# A nanobody against a WGR domain-containing protein

The target was a WGR domain-containing protein from Bacteroidota.

Target sequence: MDRYRINFVCNKLPDQKTGLSGFKVGENYEGRAFNGLFEINAKWGSGNESKLISKSLFDEYFELVQENQYVKNSA

Starting nanobody (numbered sequentially along the chain): QVQLQESGGGLVQAGDSLRLSCAASGRTSSTRYMGWFRQAPGKEREFVAGIFVRNGNTHYADFVKGRFTISRDNVKNTVYLQMNSLKPEDTAVYYCAAARESRGINETEGIDYWGQGTQVTVSS

A model of the two together, with the target as the first chain:
């Protein structure tokens, strides 16, 4: 299953119950998409944790900015 | 490709309200973000307010503190800035802004299209 990098903007602050924190409205972020899910960072404690969220949850708070690109690997 | 035309600026007194309008024309279906910036004499152009076309979500610079409201008429492709409780420090040229992608939209570098600006002057 291929994962590809995405760029997105936060257009609404996520509710606390989602566990998604550290976002600012109007700022851009990087993540990954695969299998209909979106992998984005959620800040918790002293470290960053990645969360997999559904498209519907992603679309509630975020918006894709660019066309998706595959991560380049060594040949 | 997208033309932006502001209106509604003028001279008012502190505490007054003004409503700015920005009509977009041209290839407007390719824009995903619209907003307002301002530039006071001797200062850099700064973000004021923005609206995301897809879902209508809005955001504001900290200095707005609830005094301004951005809104959009989807049918007319027009964005408004309702400015209440105006202060002399709000004196500036106000620029309508639009971007094809919402990348760096809090900064001037993220904006693809600008209007010519409308002067707002707030006297004490």
């Amino acid at each position: 299953m291929d994962r590809y990098r995405i760029n997105f903007v936060c257009n609404k602050l996520p509710d606390q119950k989602t566990g998604l924190s550290g976002f600012k409205v109007g700022e851009n972020y990087e993540g990954r998409a695969f299998n209909g899910l979106f992998e984005i960072n959620a800040k918790w404690g002293s470290g960053n944790e990645s969360k997999l969220i559904s498209k519907s949850l992603f679309d509630e708070y975020f918006e894709l900015v660019q066309e998706n690109q595959y991560v380049k690997n060594s040949a | 490709q997208v033309q932006l035309q502001e209106s509604g600026g003028g001279l008012v007194q502190a505490g007054d309200s003004l409503r700015l309008s920005c009509a977009a024309s041209g290839r407007t279906s390719s824009t995903r973000y619209m907003g307002w910036f301002r530039q006071a004499p001797g200062k850099e152009r700064e973000f004021v307010a923005g609206i995301f076309v897809r879902n209508g979500n809005t955001h504001y610079a900290d200095f707005v503190k609830g005094r301004f409201t951005i809104s959009r008429d989807n049918v007319k492709n027009t964005v408004y800035l309702q400015m209440n409780s105006l202060k002399p420090e709000d004196t500036a040229v106000y620029y309508c802004a639009a971007a094809r992608e919402s990348r760096g939209i809090n900064e001037t570098e993220g904006i693809d299209y600008w209007g010519q600006g409308t002067q707002v002057t707030v006297s004490s």

All structures and all effects of sequence changes were inferred from a predictive model rather than measured.

## 1. Ser102Pro

Ser102Pro improved predicted binding and became the baseline. In the nanobody's CDR3, serine had packed on target Val9 and made a backbone hydrogen bond to Asn28. Proline kept both and also reached Val65. Its nonpolar ring probably suited these valines and may have stiffened the loop. Nanobody Arg54 lost its hydrogen bonds to the backbone of target Asp59 and Phe62.

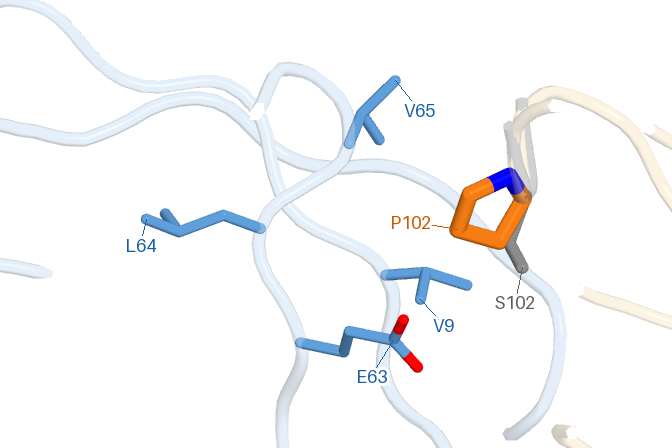
Ser102Pro near target Val9, Glu63 and Val65, with the old side chain gray, the new one orange and target residues blue. Here and below, any dashes link polar atoms that lie close in one sampled model; the description keeps to bonds found in a majority of the models.

## 2. Phe52Ile

The modelled interaction between the target and the Phe52Ile variant suffered greatly, and the baseline stood. Phe52, in CDR2, had rested against target Val9 and Asn11. With isoleucine, no reliable complex emerged. A smaller, branched side chain presumably could not replace the ring's broad face.

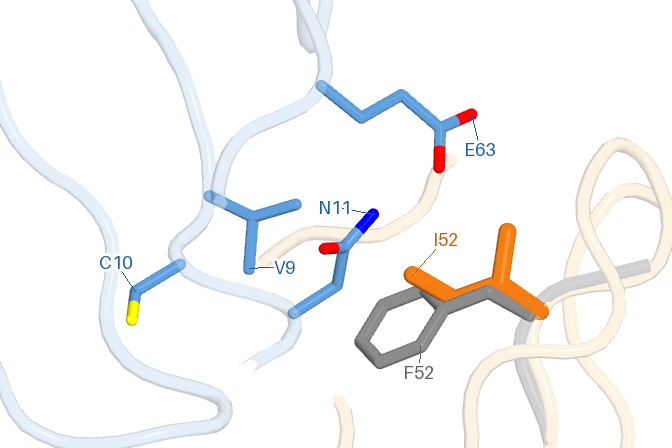
Phe52Ile laid onto the earlier pose, near target Val9 and Asn11.

## 3. Phe52Thr

The predicted outcome of Phe52Thr for engagement of the target was a heavy loss, and the change was discarded. Threonine, smaller still and partly polar, likewise left the binding mode uncertain. It probably offered too little surface to cover target Val9 and Asn11.

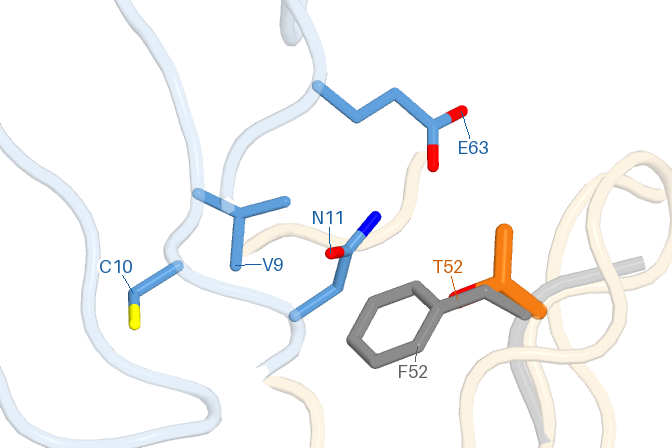
Phe52Thr laid onto the earlier pose, beside target Val9 and Asn11.

## 4. Arg32Leu/Asn57Ile

With Arg32Leu/Asn57Ile, predicted recognition of the target deteriorated sharply, and neither change was kept. Arg32 in CDR1 had formed salt bridges with target Glu63 and Glu67 and hydrogen bonds to the backbone of Leu64 and Val65. Asn57 in CDR2 had hydrogen-bonded to target Asn11. Aliphatic side chains could supply none of these bonds. The variant could not be placed with confidence, and the blame could not be divided.

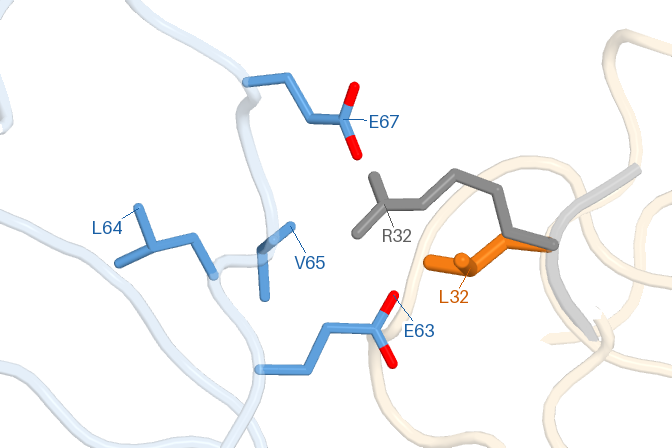
Arg32Leu laid onto the earlier pose, near target Glu63, Leu64, Val65 and Glu67.

## 5. Ile105Val/Glu109Gly

Ile105Val/Glu109Gly, when placed in the baseline, shifted predicted binding favorably, and both CDR3 changes were carried forward. Valine lay on target Gly26 as isoleucine had, while position 109 made no steady contact before or after.

The gains appeared elsewhere: nanobody Phe52 met target Val25, Pro102 met Glu63, and Asn106 hydrogen-bonded to Glu27, although nanobody Glu101 left Val65. The loop may have settled more closely, but neither change could be credited alone.

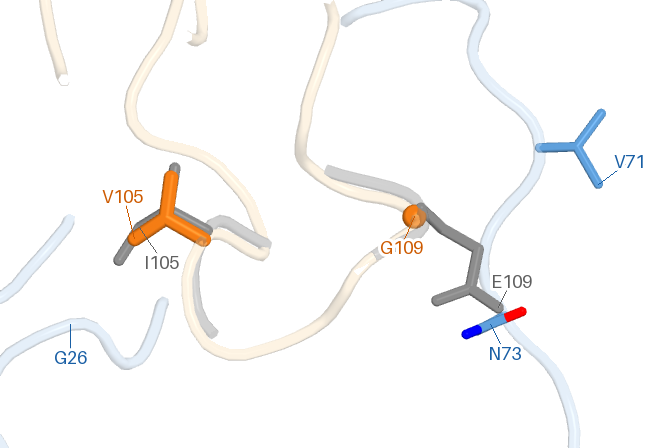
Ile105Val/Glu109Gly, with the old binder laid onto the new pose and target Gly26, Val71 and Asn73 drawn.

## 6. Glu101Leu

When Glu101Leu was introduced, the modelled complex was about as tight as before, so the baseline stayed. The CDR3 glutamate had packed on target Gln66 and hydrogen-bonded to its backbone, whereas leucine lay against Val65 and Glu67. Nanobody Arg54 and Pro102 lost their salt bridge and packing, respectively, with target Glu63. New nonpolar contact apparently only balanced these losses.

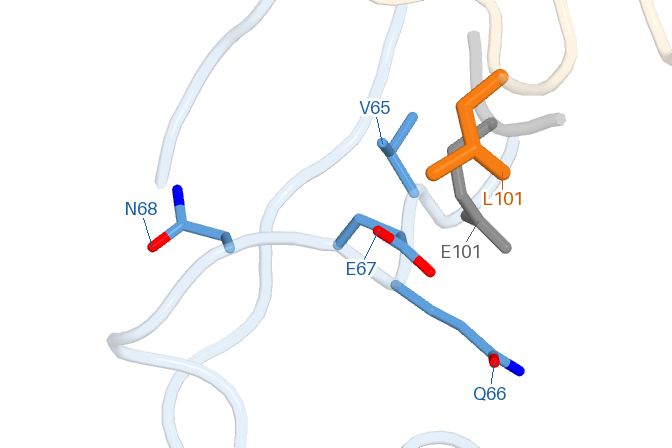
Glu101Leu beside target Val65, Gln66 and Glu67.

## 7. Phe52Leu/Val105Ile

Phe52Leu/Val105Ile greatly weakened predicted binding and was set aside. Phe52 had covered target Val9, Asn11 and Val25, and Val105 had touched Gly26, but the variant gave no trustworthy pose. Since earlier designs had accommodated Ile105, losing the aromatic ring was the likelier cause.

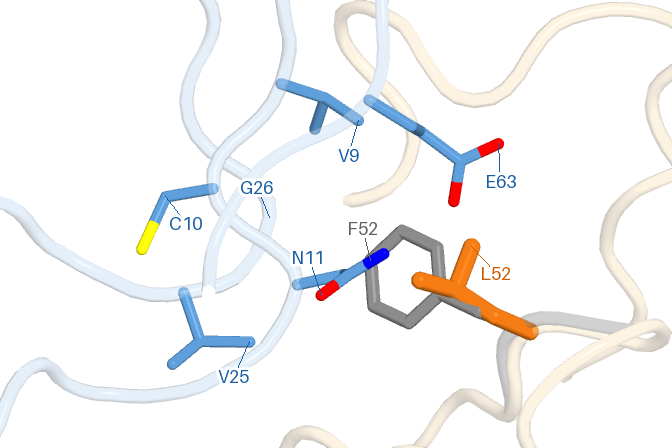
Phe52Leu laid onto the earlier pose, near target Val9, Asn11 and Val25.

## 8. Glu101Leu/Ile111Leu

The computed interaction between the target and the Glu101Leu/Ile111Leu variant benefited, making it the new baseline. Leu101 gave up glutamate's hydrogen bond to the backbone of target Gln66 and packed on Val65 and Gln66. Nanobody Arg32 gained a hydrogen bond to the Val65 backbone, and Arg54 moved its salt bridge from target Glu63 to Glu67.

Because Glu101Leu alone had been neutral, Ile111Leu evidently mattered, by itself or in combination. Neither residue at this CDR3 position touched the target steadily, so the effect was presumably indirect.

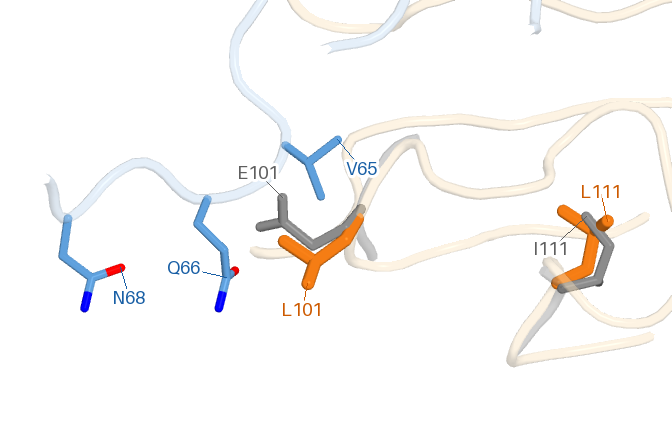
Glu101Leu/Ile111Leu, with target Val65, Gln66 and Asn68.

## 9. His59Thr/Leu101Met

For engagement of the target, His59Thr/Leu101Met was a predicted loss, and the baseline remained. Threonine preserved the CDR2 histidine's contact with target Val25, while methionine held Val65 but not Gln66. Nanobody Arg54 regained its salt bridge to target Glu63, yet Pro102 left that residue and Asn106 lost its bond to Glu27. Either change might have loosened the fit of CDR3.

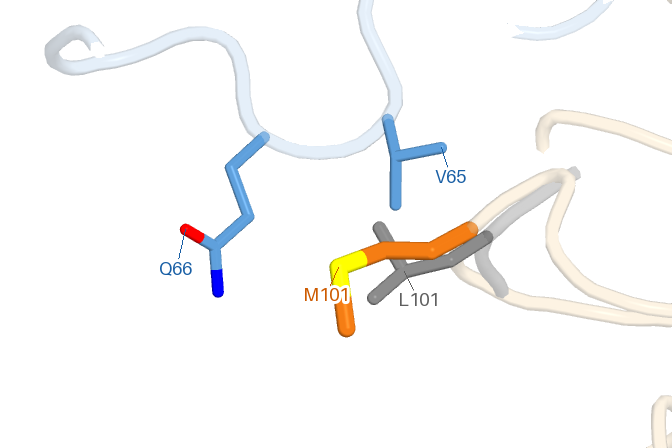
Leu101Met beside target Val65 and Gln66.

## 10. Asn57Leu

With Asn57Leu, recognition of the target was predicted to deteriorate severely, and the change was dropped. Asparagine had packed on target Asn11 and hydrogen-bonded to both its side chain and backbone. Leucine merely leaned on Asn11 and Lys12. The pose shifted, and nanobody Pro102 and Asn106 parted from target Glu63 and Glu27. Removing a polar anchor without compensation probably let the nanobody slip.

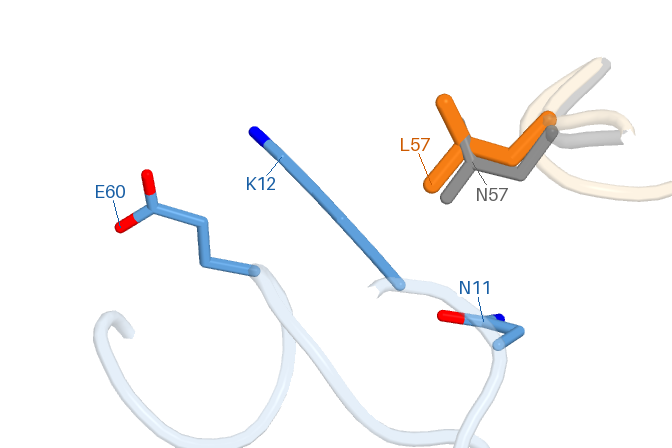
Asn57Leu near target Asn11, Lys12 and Glu60.

## 11. Leu101Asn/Val105Phe

Placed in the baseline, Leu101Asn/Val105Phe shifted predicted binding strongly for the worse and was not retained. Leu101 had packed on target Val65 and Gln66, and Val105 on Gly26. No dependable complex remained. Asparagine may have sacrificed nonpolar contact, or phenylalanine may have crowded the close approach to glycine.

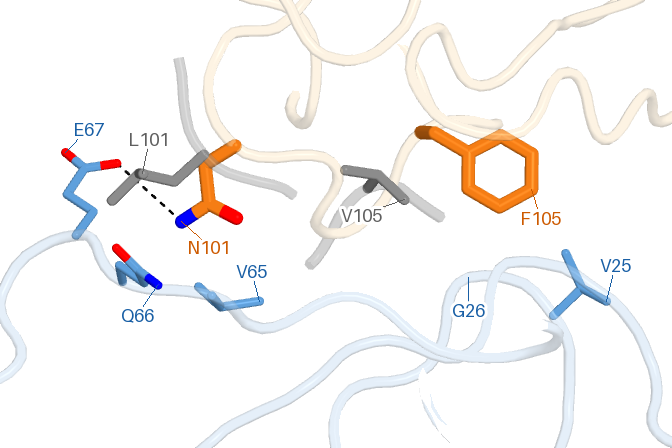
Leu101Asn/Val105Phe, with target Gly26, Val65 and Gln66.

## 12. Arg54Thr/Gly104Thr

When Arg54Thr/Gly104Thr was introduced, the predicted complex was far weaker, leaving the baseline unchanged. Arg54 in CDR2 had paired with target Glu67, and the backbone of Gly104 in CDR3 had hydrogen-bonded to Asn28. The variant's position was unresolved. Lost charge, added bulk where glycine had sat, or both could have been responsible.

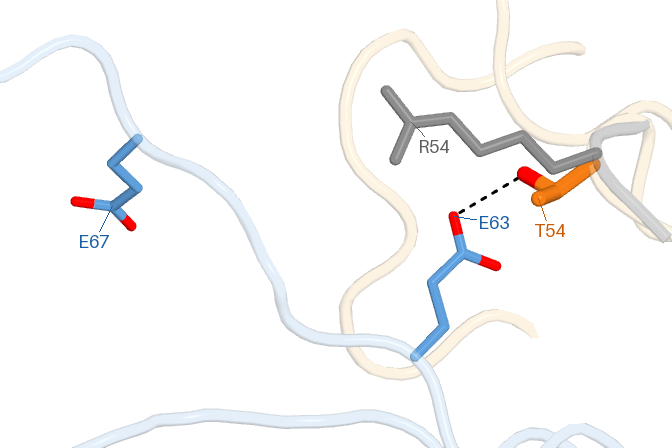
Arg54Thr near target Glu63 and Glu67.

## 13. Arg54Asn

Arg54Asn markedly weakened computed binding and was not adopted. Asparagine touched target Glu63 but gave up arginine's packing and salt bridge with Glu67. Hydrogen bonds from nanobody Arg32 to target Val65 and from Asn57 to the Asn11 side chain also vanished, as did Pro102's contact with Glu63. This acidic patch appeared to favor a long, positive side chain able to reach either glutamate.

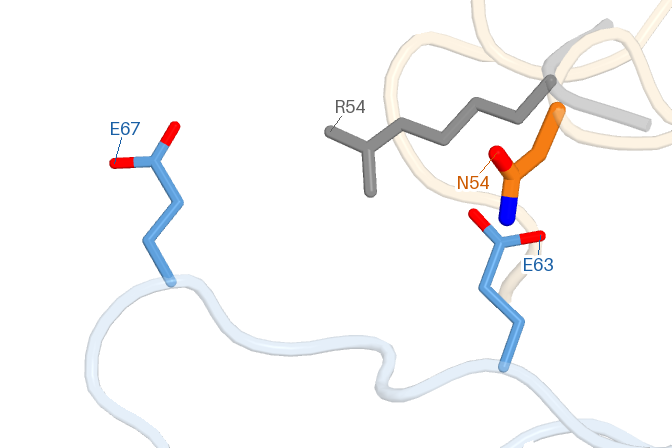
Arg54Asn with target Glu63 and Glu67.

## 14. Arg32Gly/Phe52Ala

The predicted interaction between the target and the Arg32Gly/Phe52Ala variant suffered badly, and the baseline held. The pair removed both the arginine that bound target Glu63 and the Leu64 and Val65 backbone, and the ring that covered Val9, Asn11 and Val25. No credible pose was found, and either deletion might have sufficed.

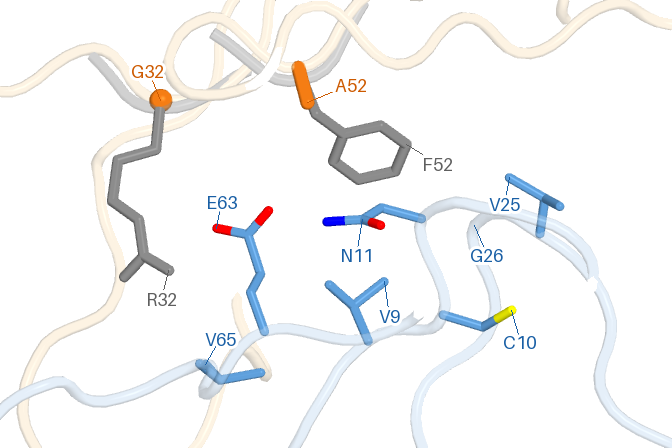
Arg32Gly/Phe52Ala laid onto the earlier pose, near target Val9, Asn11, Val25, Glu63 and Val65.

## 15. Asn57Ile/Asn106Tyr

Asn57Ile/Asn106Tyr brought essentially no change in predicted engagement of the target and did not replace the baseline. Isoleucine traded the hydrogen bonds to target Asn11 for packing on Asn11 and Lys12. In CDR3, tyrosine kept asparagine's bond to the target Val25 backbone and its contact with Gly26, but packed on Glu27 instead of hydrogen-bonding to it.

Nanobody Asn55 took over bonding to the Asn11 backbone, and Arg100 replaced Arg54 as the partner of target Glu67, while Arg32 lost its bond to Val65. These replacements may explain why losing Asn57 was tolerated here.

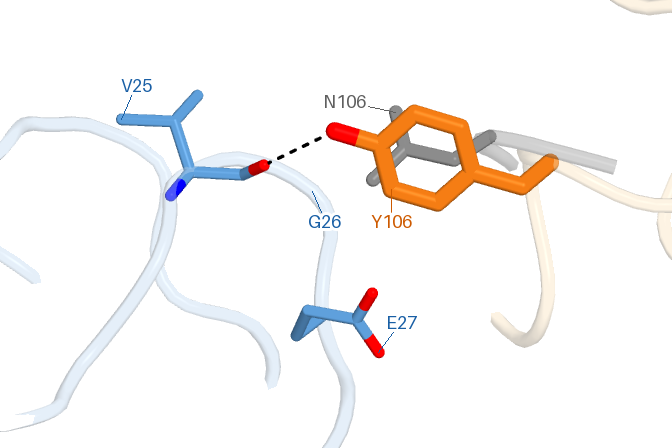
Asn106Tyr beside target Val25, Gly26 and Glu27.

## 16. Pro102Ser/Asn106Leu

With Pro102Ser/Asn106Leu, modelled recognition of the target deteriorated, and both changes were left behind. Serine retained contact with target Val9 and Asn28 but lost Glu63 and Val65. Leucine still touched target Gly26, without the hydrogen bonds to Val25 and Glu27. Nanobody Arg54 also lost its salt bridge to Glu67. The result agreed with proline's benefit in step 1, though leucine may have shared the blame.

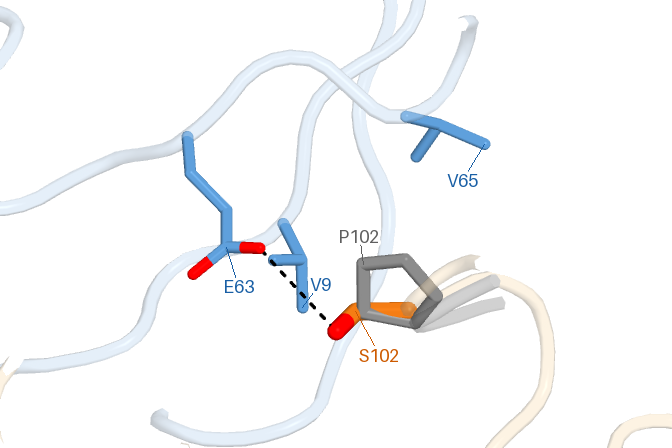
Pro102Ser near target Val9, Glu63 and Val65.

## 17. Asn57Arg/Asn106Tyr

Asn57Arg/Asn106Tyr shifted predicted binding unfavorably, and the baseline was kept. Tyrosine made the same contacts as in step 15, and nanobody Asn55 again bonded to the target Asn11 backbone. Arg57, however, left Asn11 and lay against target Lys12. The two variants differed only at position 57, so arginine suited it less than isoleucine, plausibly because the positive charges repelled each other.

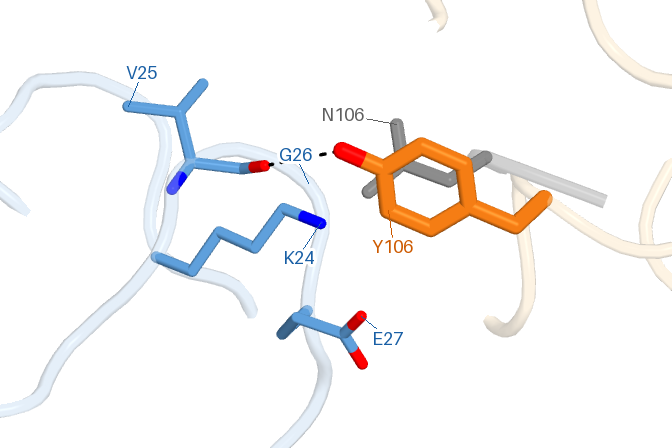
Asn106Tyr with target Lys24, Val25, Gly26 and Glu27.

## 18. His59Met

When His59Met was introduced, the computed complex was weaker, and histidine stayed. Methionine kept the contact with target Val25 and extended to Gly26, while nanobody Asn106 lost its hold on both. Nanobody Asn57 also lost its bond to the side chain of target Asn11, although Asn55 gained one to the backbone. The longer side chain seemed to add contact at its neighbors' expense.

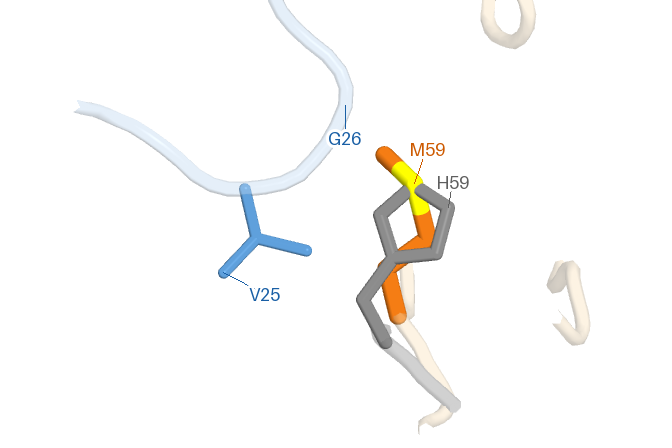
His59Met beside target Val25 and Gly26.

## What the target favored

The best design was the baseline from step 8, carrying Glu101Leu/Ser102Pro/Ile105Val/Glu109Gly/Ile111Leu. Its interface was modelled with confidence, and its predicted binding was far better than at the start.

Final nanobody: QVQLQESGGGLVQAGDSLRLSCAASGRTSSTRYMGWFRQAPGKEREFVAGIFVRNGNTHYADFVKGRFTISRDNVKNTVYLQMNSLKPEDTAVYYCAAARLPRGVNETGGLDYWGQGTQVTVSS

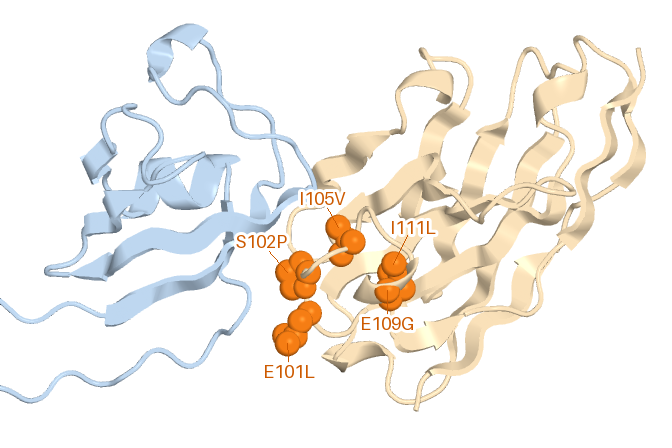
The final complex, with the target pale blue, the nanobody pale orange and the side chains that differ from the start as orange spheres.

In CDR1 and CDR2, the predictions favored the original residues. Phe52 supplied an aromatic face for target Val9, Asn11 and Val25, and every smaller replacement gave a much poorer design. Arg32 and Arg54 supplied positive charge for target Glu63 and Glu67, with Arg32 also bonding to the backbone, although it was never changed alone. The amides of Asn55 and Asn57 suited target Asn11, and His59 suited Val25.

In CDR3, the predictions favored compact, nonpolar packing alongside hydrogen bonds. Pro102 lay against target Val9, Glu63 and Val65, with Leu101 and Arg103 also on Val65 and Val105 on Gly26. The backbones of Pro102 and Gly104 bonded to target Asn28, and Asn106 bonded to Val25 and Glu27. Gly109 and Leu111 arrived in improved designs without steadily touching the target.

The predictions argued against shrinking nanobody Phe52, removing the arginines that faced the acidic patch, placing a positive charge beside target Lys12, or giving up hydrogen bonds to target Asn11 with nothing to replace them.